Side-chain changes in a minibinder against an NTP transferase domain-containing protein

The binder covered a largely nonpolar helix face near the C-terminus of the target, an NTP transferase domain-containing protein from Actinomycetota, along with neighboring loops from its N-terminal region. All structures and binding effects described here were computed from models, and none was measured.

Target sequence: MESKAASIIVLSGGTSSRFGADKSQAILGHQQLIHHVLASIPNEFEIIVVGADPLFLGAPYTCVQENPIGGGPVAGISAALEICKSEVAGVIATDMPFALSHMLQLYTAMTSHDDAVMYVDSAGFRQPLAAVYRVDALEQALSKLGDVHGQSMRALISHLQVHEIPMSPEVEKAMIDVDTPHDLVVAMQYLATL

Starting binder, 79 residues: SKNEMILMALKKDIKKLVDRGRRLNMMPLDIFDEFEALVEKHLKGVKDEKERERLTIKADQYFFALMDEYVEERIARKQ

At the start, Leu29 and Phe32 in the binder's second helix lay against the target helix between Pro181 and Gln189. The binder's third helix ran along the same target helix and reached the loops at Arg18 and His30. Each mutant was built on the running best and compared with it, and all changes were in the binder.

The first mutant combined p.Phe32Thr and p.Asp68Leu. Phe32 had rested on target Pro181, His182 and Val185, while Asp68, in the third helix, had touched target Ile27 and His30 and hydrogen-bonded to the Gly29 backbone. Predicted affinity was much lower, and no reliable bound arrangement emerged. Losing either the aromatic cover or the hydrogen bond could have been responsible.

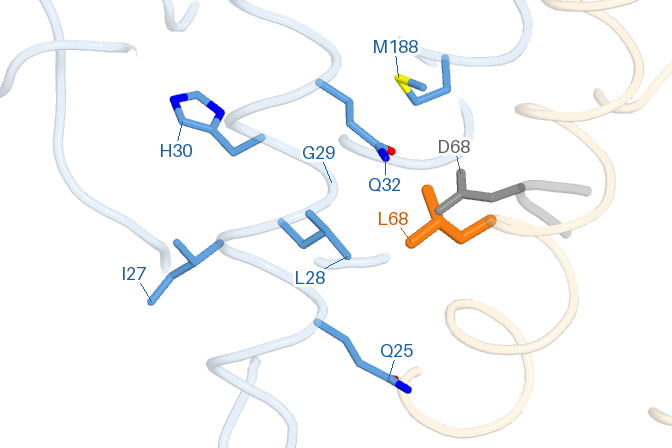
The p.Asp68Leu change, with the old side chain in gray, the new one in orange, and target residues including Ile27, Gly29 and His30 in blue. The close-ups each come from a single predicted structure, whose polar contacts are dashed; some don't hold up in repeat predictions, and the text doesn't count them.

In the pair p.Glu36Ser and p.Lys78Glu, second-helix Glu36 had made no lasting target contact, and Lys78, near the binder's end, had only grazed target Ala192, Thr193 and Leu194. Computed binding went down sharply. The binder could not be placed with confidence, which such sparse contacts did not explain.

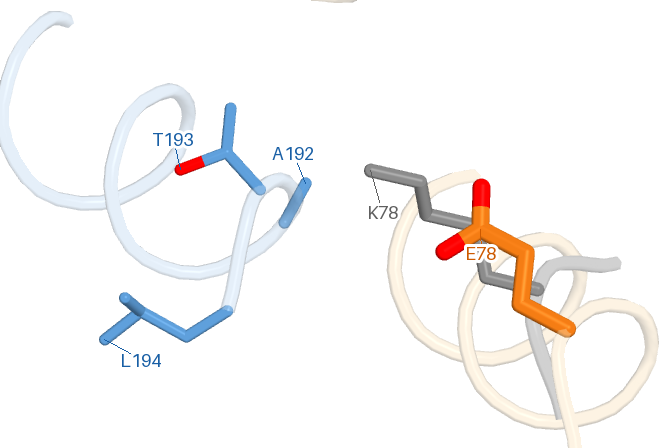
The p.Lys78Glu change beside target Ala192, Thr193 and Leu194.

The changes p.Thr56Tyr and p.Ile57Gln altered third-helix residues that had brushed target Arg18 and Ser17, respectively. Together they were predicted to be very harmful, and the binding mode became uncertain. A bulky tyrosine may have crowded the loop, though it was not tested alone.

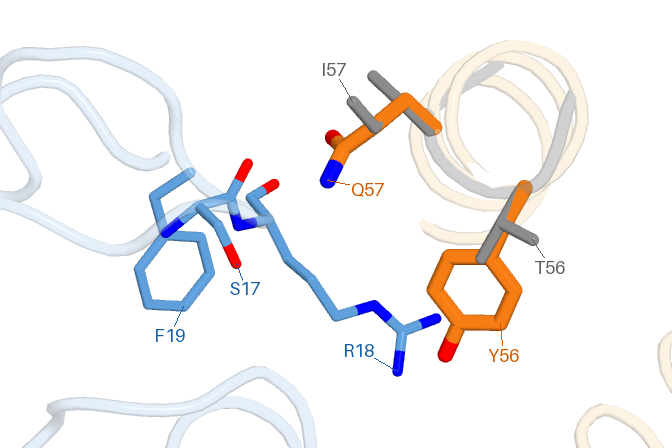
The p.Thr56Tyr and p.Ile57Gln changes, overlaid on the earlier pose near target Ser17, Arg18 and Phe19.

Another mutant joined p.Ile57Val, at the light contact with target Ser17, to p.Asp68Leu, at the contact with target Ile27, Gly29 and His30. Predicted affinity was lower, with no dependable pose. Both mutants carrying Leu68 had lost ground, possibly because a leucine side chain cannot hydrogen-bond to the loop backbone.

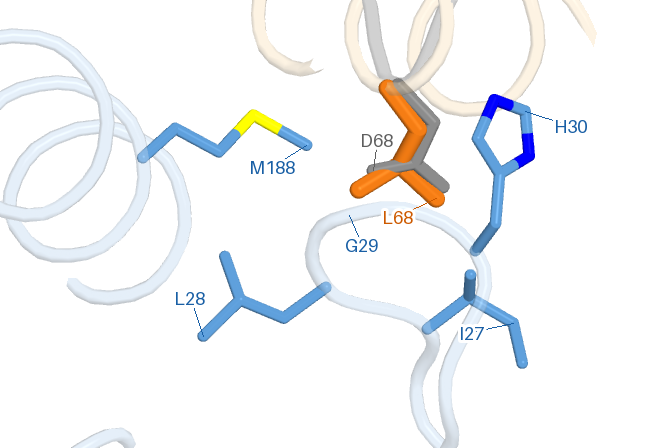
The p.Asp68Leu change, overlaid on the earlier pose near target Ile27, Gly29 and His30.

Next came p.Leu29Arg with p.Glu72Leu. Leu29 had nestled among target His182, Val185, Val186 and Gln189, its backbone hydrogen-bonding to Gln189, and third-helix Glu72 had touched and hydrogen-bonded to target His30. The pair was predicted to destabilize the complex severely. No clear pose remained, plausibly because a charge had been placed against two valines.

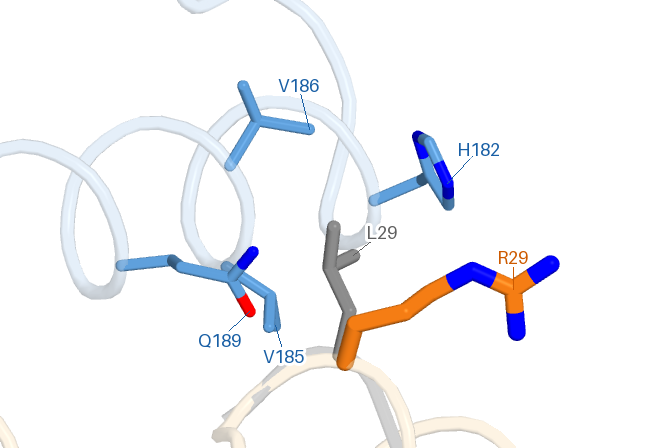
The p.Leu29Arg change, overlaid on the earlier pose near target His182, Val185, Val186 and Gln189.

On its own, p.Glu72Met replaced the glutamate that had hydrogen-bonded to target His30. Computed binding went up greatly, and this mutant became the running best. Met72 lay against target Gly29 and His30, binder Glu69 gained a hydrogen bond to His30, and binder Phe64 lost contact with target Val185. Methionine probably supplied flexible nonpolar cover for the loop while the histidine kept a polar partner.

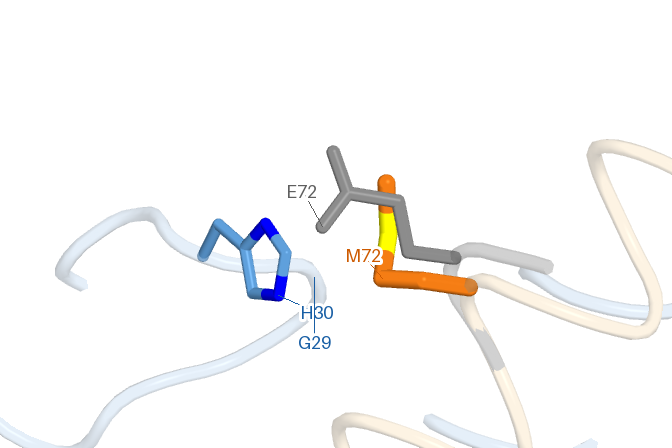
The p.Glu72Met change beside target Gly29 and His30.

The combination of p.Thr56Tyr and p.Met72Asn altered the slight contact with target Arg18 and the packing against target Gly29 and His30. It was predicted to be strongly harmful, leaving the binder's placement unresolved. Short, polar asparagine may have covered the loop poorly, but Tyr56 was again a suspect.

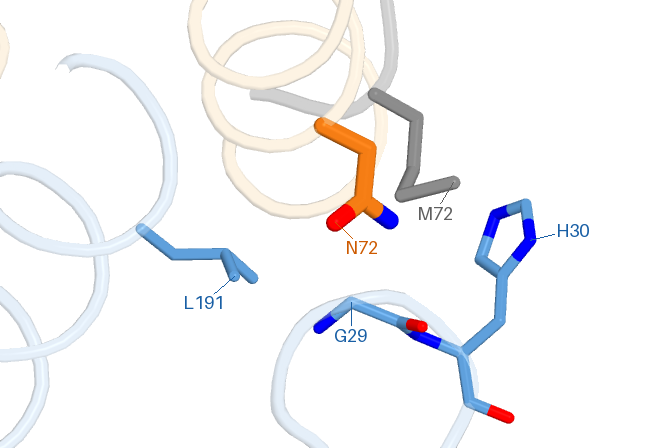
The p.Met72Asn change, overlaid on the earlier pose near target Gly29, His30 and Leu191.

With p.Arg74Met, a third-helix arginine that had leaned on target Ala192 was replaced. Predicted affinity was higher, and the change was carried forward. Met74 kept that contact, although binder Glu53 lost a hydrogen bond to target Ser17. An uncharged side chain likely suited the alanine's methyl group better.

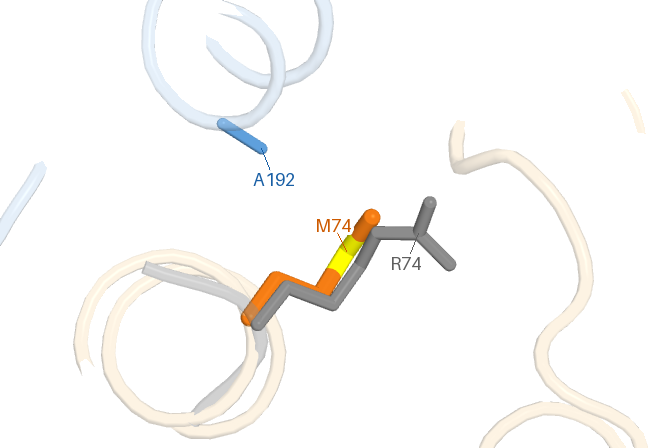
The p.Arg74Met change beside target Ala192.

The changes p.Leu29Glu and p.Phe64Gly came together. Leu29 had sat on the target helix around Val185 and Val186, and third-helix Phe64 had covered target Phe19, Pro181, Leu184 and Met188. Computed binding fell steeply, and no trustworthy pose was found. Adding a charge at one nonpolar patch and stripping the side chain from another could each have been costly.

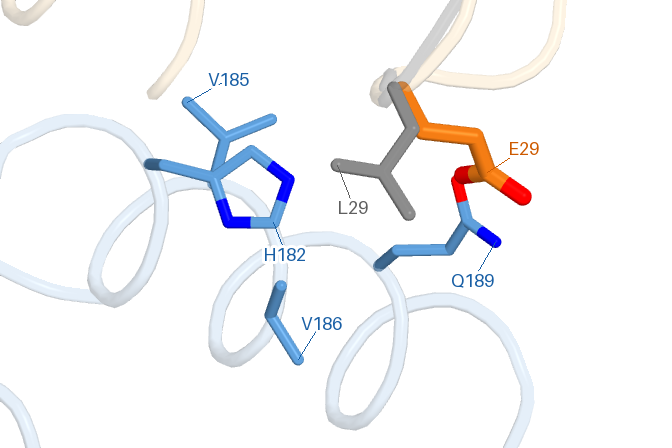
The p.Leu29Glu change, overlaid on the earlier pose near target His182, Val185, Val186 and Gln189.

The single change p.Phe64Trp enlarged the ring facing target Phe19, Pro181, Leu184 and Met188. It was predicted to destabilize the complex greatly. Tryptophan touched the same residues, so lost contacts were no explanation; the larger ring may simply have fitted poorly.

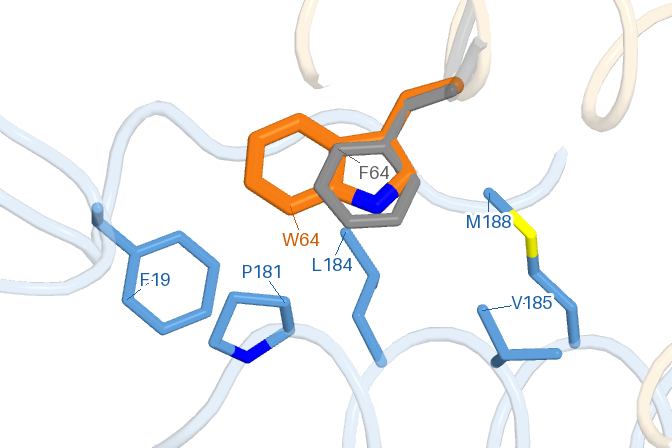
The p.Phe64Trp change among target Phe19, Pro181, Leu184 and Met188.

Further along the third helix, p.Val71Leu lengthened a side chain that had met target Met188 and Ala192. The change was predicted to be harmless but offered no clear gain and was not kept. Leu71 also reached target Leu28 and Gly29, and binder Phe64 regained target Val185, so added contacts alone did not ensure an improvement.

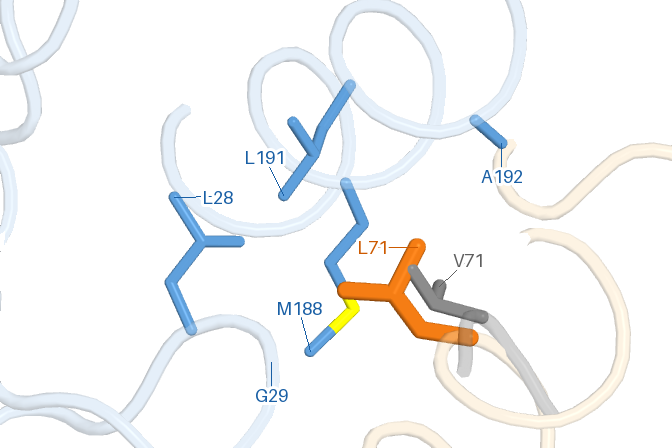
The p.Val71Leu change near target Leu28, Gly29, Met188 and Ala192.

In the mutant with p.Phe32Tyr and p.Val71Lys, the phenylalanine had covered target Pro181, His182 and Val185, and the valine target Met188 and Ala192. Predicted affinity was far lower. The pose was uncertain, perhaps because a hydroxyl, a charge or both had entered mostly nonpolar surroundings.

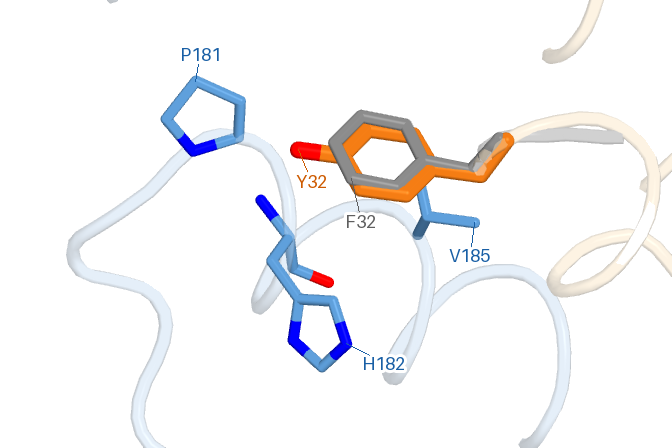
The p.Phe32Tyr change, overlaid on the earlier pose near target Pro181, His182 and Val185.

The pair p.Ile57Gln and p.Asp60Glu replaced an isoleucine then resting on target Ser17 and a third-helix aspartate salt-bridged to target Arg18. Computed binding was about level, and the running best stood. Gln57 skimmed target Ser17 and Gly20, Glu60 traded the salt bridge for contact with target Pro181, and binder Phe64 again reached target Val185. The bridge was apparently dispensable, or else offset by the new packing.

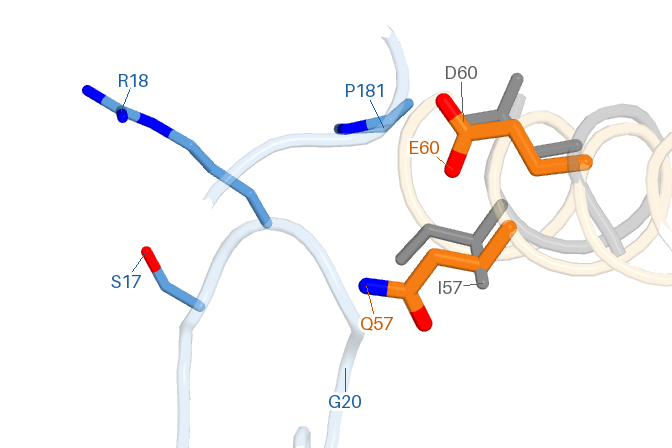
The p.Ile57Gln and p.Asp60Glu changes near target Ser17, Arg18, Gly20 and Pro181.

With p.Phe64Pro, the aromatic ring over target Phe19, Pro181, Leu184 and Met188 was removed. This was predicted to be harmful. Pro64 retained only Leu184, although binder Asp60, Asp68 and Ile75 picked up target Pro181, Met188 and Ala192, respectively. Proline probably covered too little of the patch and may have strained the helix.

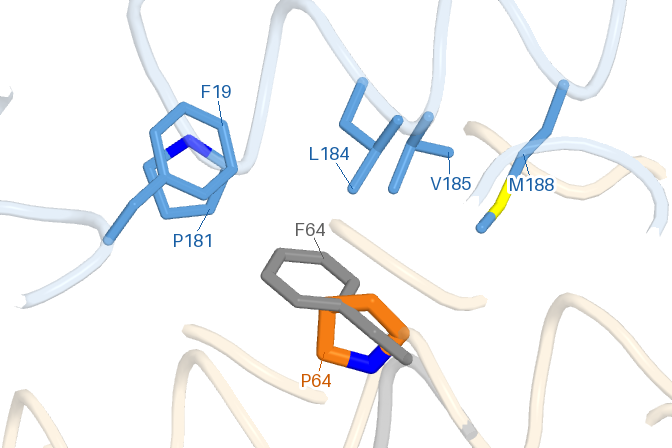
The p.Phe64Pro change among target Phe19, Pro181, Leu184 and Met188.

The changes p.Phe64Leu and p.Val71Ile removed the same ring and enlarged the valine facing target Met188 and Ala192. They were predicted to stabilize the complex, and both entered the running best. Leu64 touched target Pro181 and Leu184, and Ile71 kept the valine's partners. Binder Asp60, Asp68 and Ile75 gained the same contacts as with proline. Leucine may have let the helix settle closer while preserving its shape, but neither change could be credited separately.

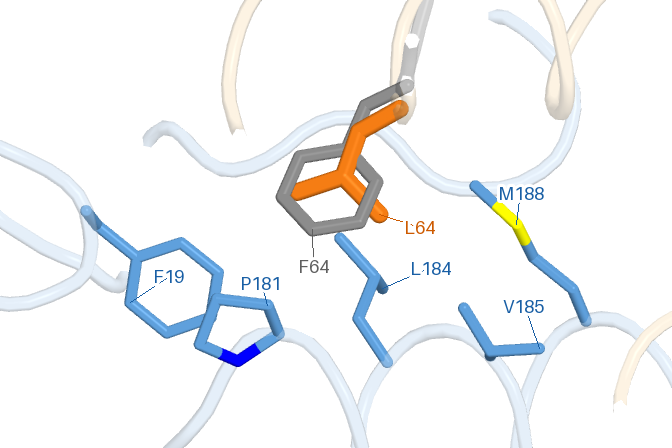
The p.Phe64Leu change among target Phe19, Pro181, Leu184 and Met188.

The change p.Met67Phe put a ring where a third-helix methionine had met target Met188. Computed binding dropped heavily. Phe67 reached target Val185 as well as Met188, but target Gln189 lost its contact with binder Met27 and its hydrogen bond to the Leu29 backbone, and binder Ile71 left target Ala192. The rigid ring seemed to wedge the partners apart.

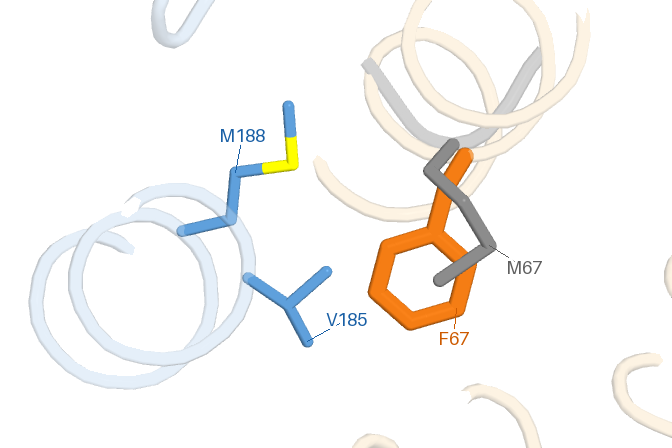
The p.Met67Phe change beside target Val185 and Met188.

Near the binder's end, p.Lys78Ser shortened the lysine that had grazed target Ala192, Thr193 and Leu194. Predicted affinity hardly moved, and the change was not retained. Ser78 made no persistent contact, suggesting that the lysine contributed little directly.

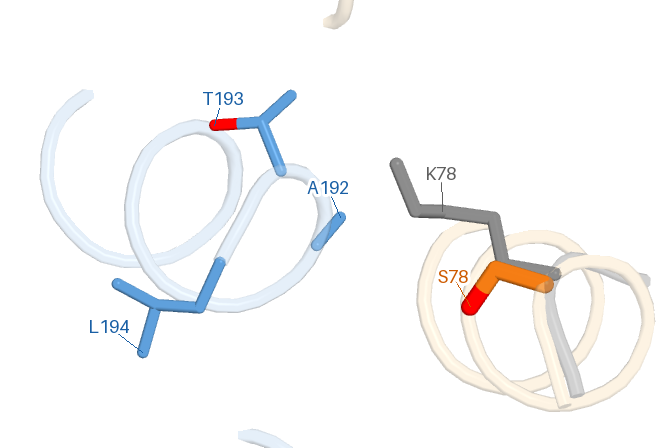
The p.Lys78Ser change beside target Ala192, Thr193 and Leu194.

With p.Ile57Arg, a charged residue replaced the isoleucine lying on target Ser17. The effect was predicted to be neutral, leaving the running best in place. Arg57 only brushed target Ser17 and Gly20, and its charge could probably remain in solvent.

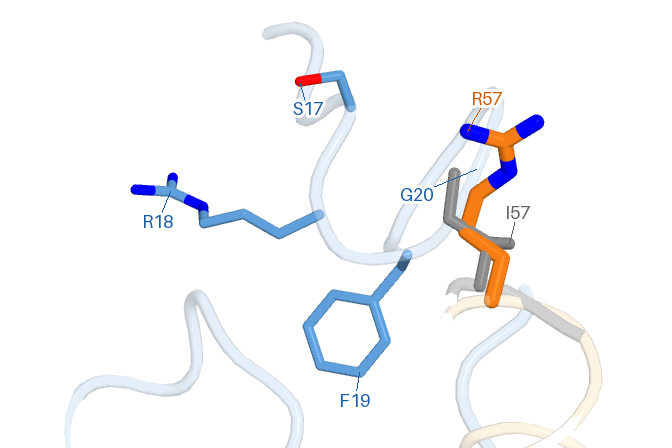
The p.Ile57Arg change near target Ser17, Arg18, Phe19 and Gly20.

The best design overall carried p.Phe64Leu, p.Val71Ile, p.Glu72Met and p.Arg74Met. Its predicted affinity was much higher than that of the start, and its interface was modelled with confidence.

Final sequence: SKNEMILMALKKDIKKLVDRGRRLNMMPLDIFDEFEALVEKHLKGVKDEKERERLTIKADQYFLALMDEYIMEMIARKQ

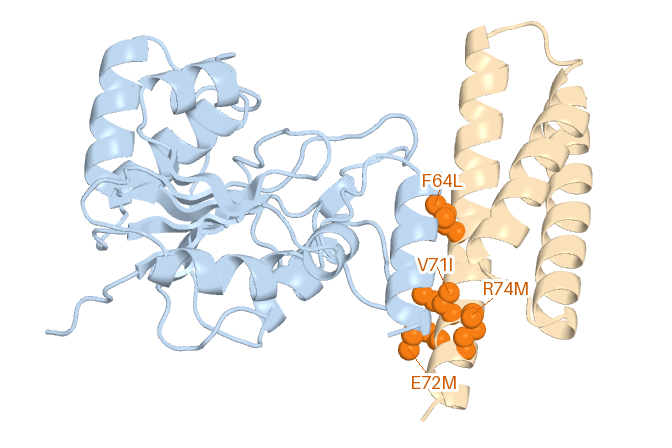
The whole final complex, with the target in pale blue, the binder in pale orange, and side chains that differ from the start as orange spheres.

The predictions favored a binder that covered the target helix from Pro181 to Ala192 with well-fitted nonpolar side chains: Leu29 and Phe32 from its second helix, and Leu64, Met67, Ile71, Met74 and Ile75 from its third. At the target's Gly29 and His30 loop, they favored methionine at binder position 72, alongside hydrogen bonds from binder Asp68 and Glu69. Binder positions 57, 60 and 78, at the edges, tolerated some polar replacements.

The clearest things to avoid, according to the predictions, were tryptophan or proline at binder position 64 and phenylalanine at 67. On the less certain evidence of paired changes, they also disfavored a charge at 29 or 71, threonine or tyrosine at 32, tyrosine at 56, glycine at 64, leucine at 68, asparagine at 72, and serine at 36 together with glutamate at 78.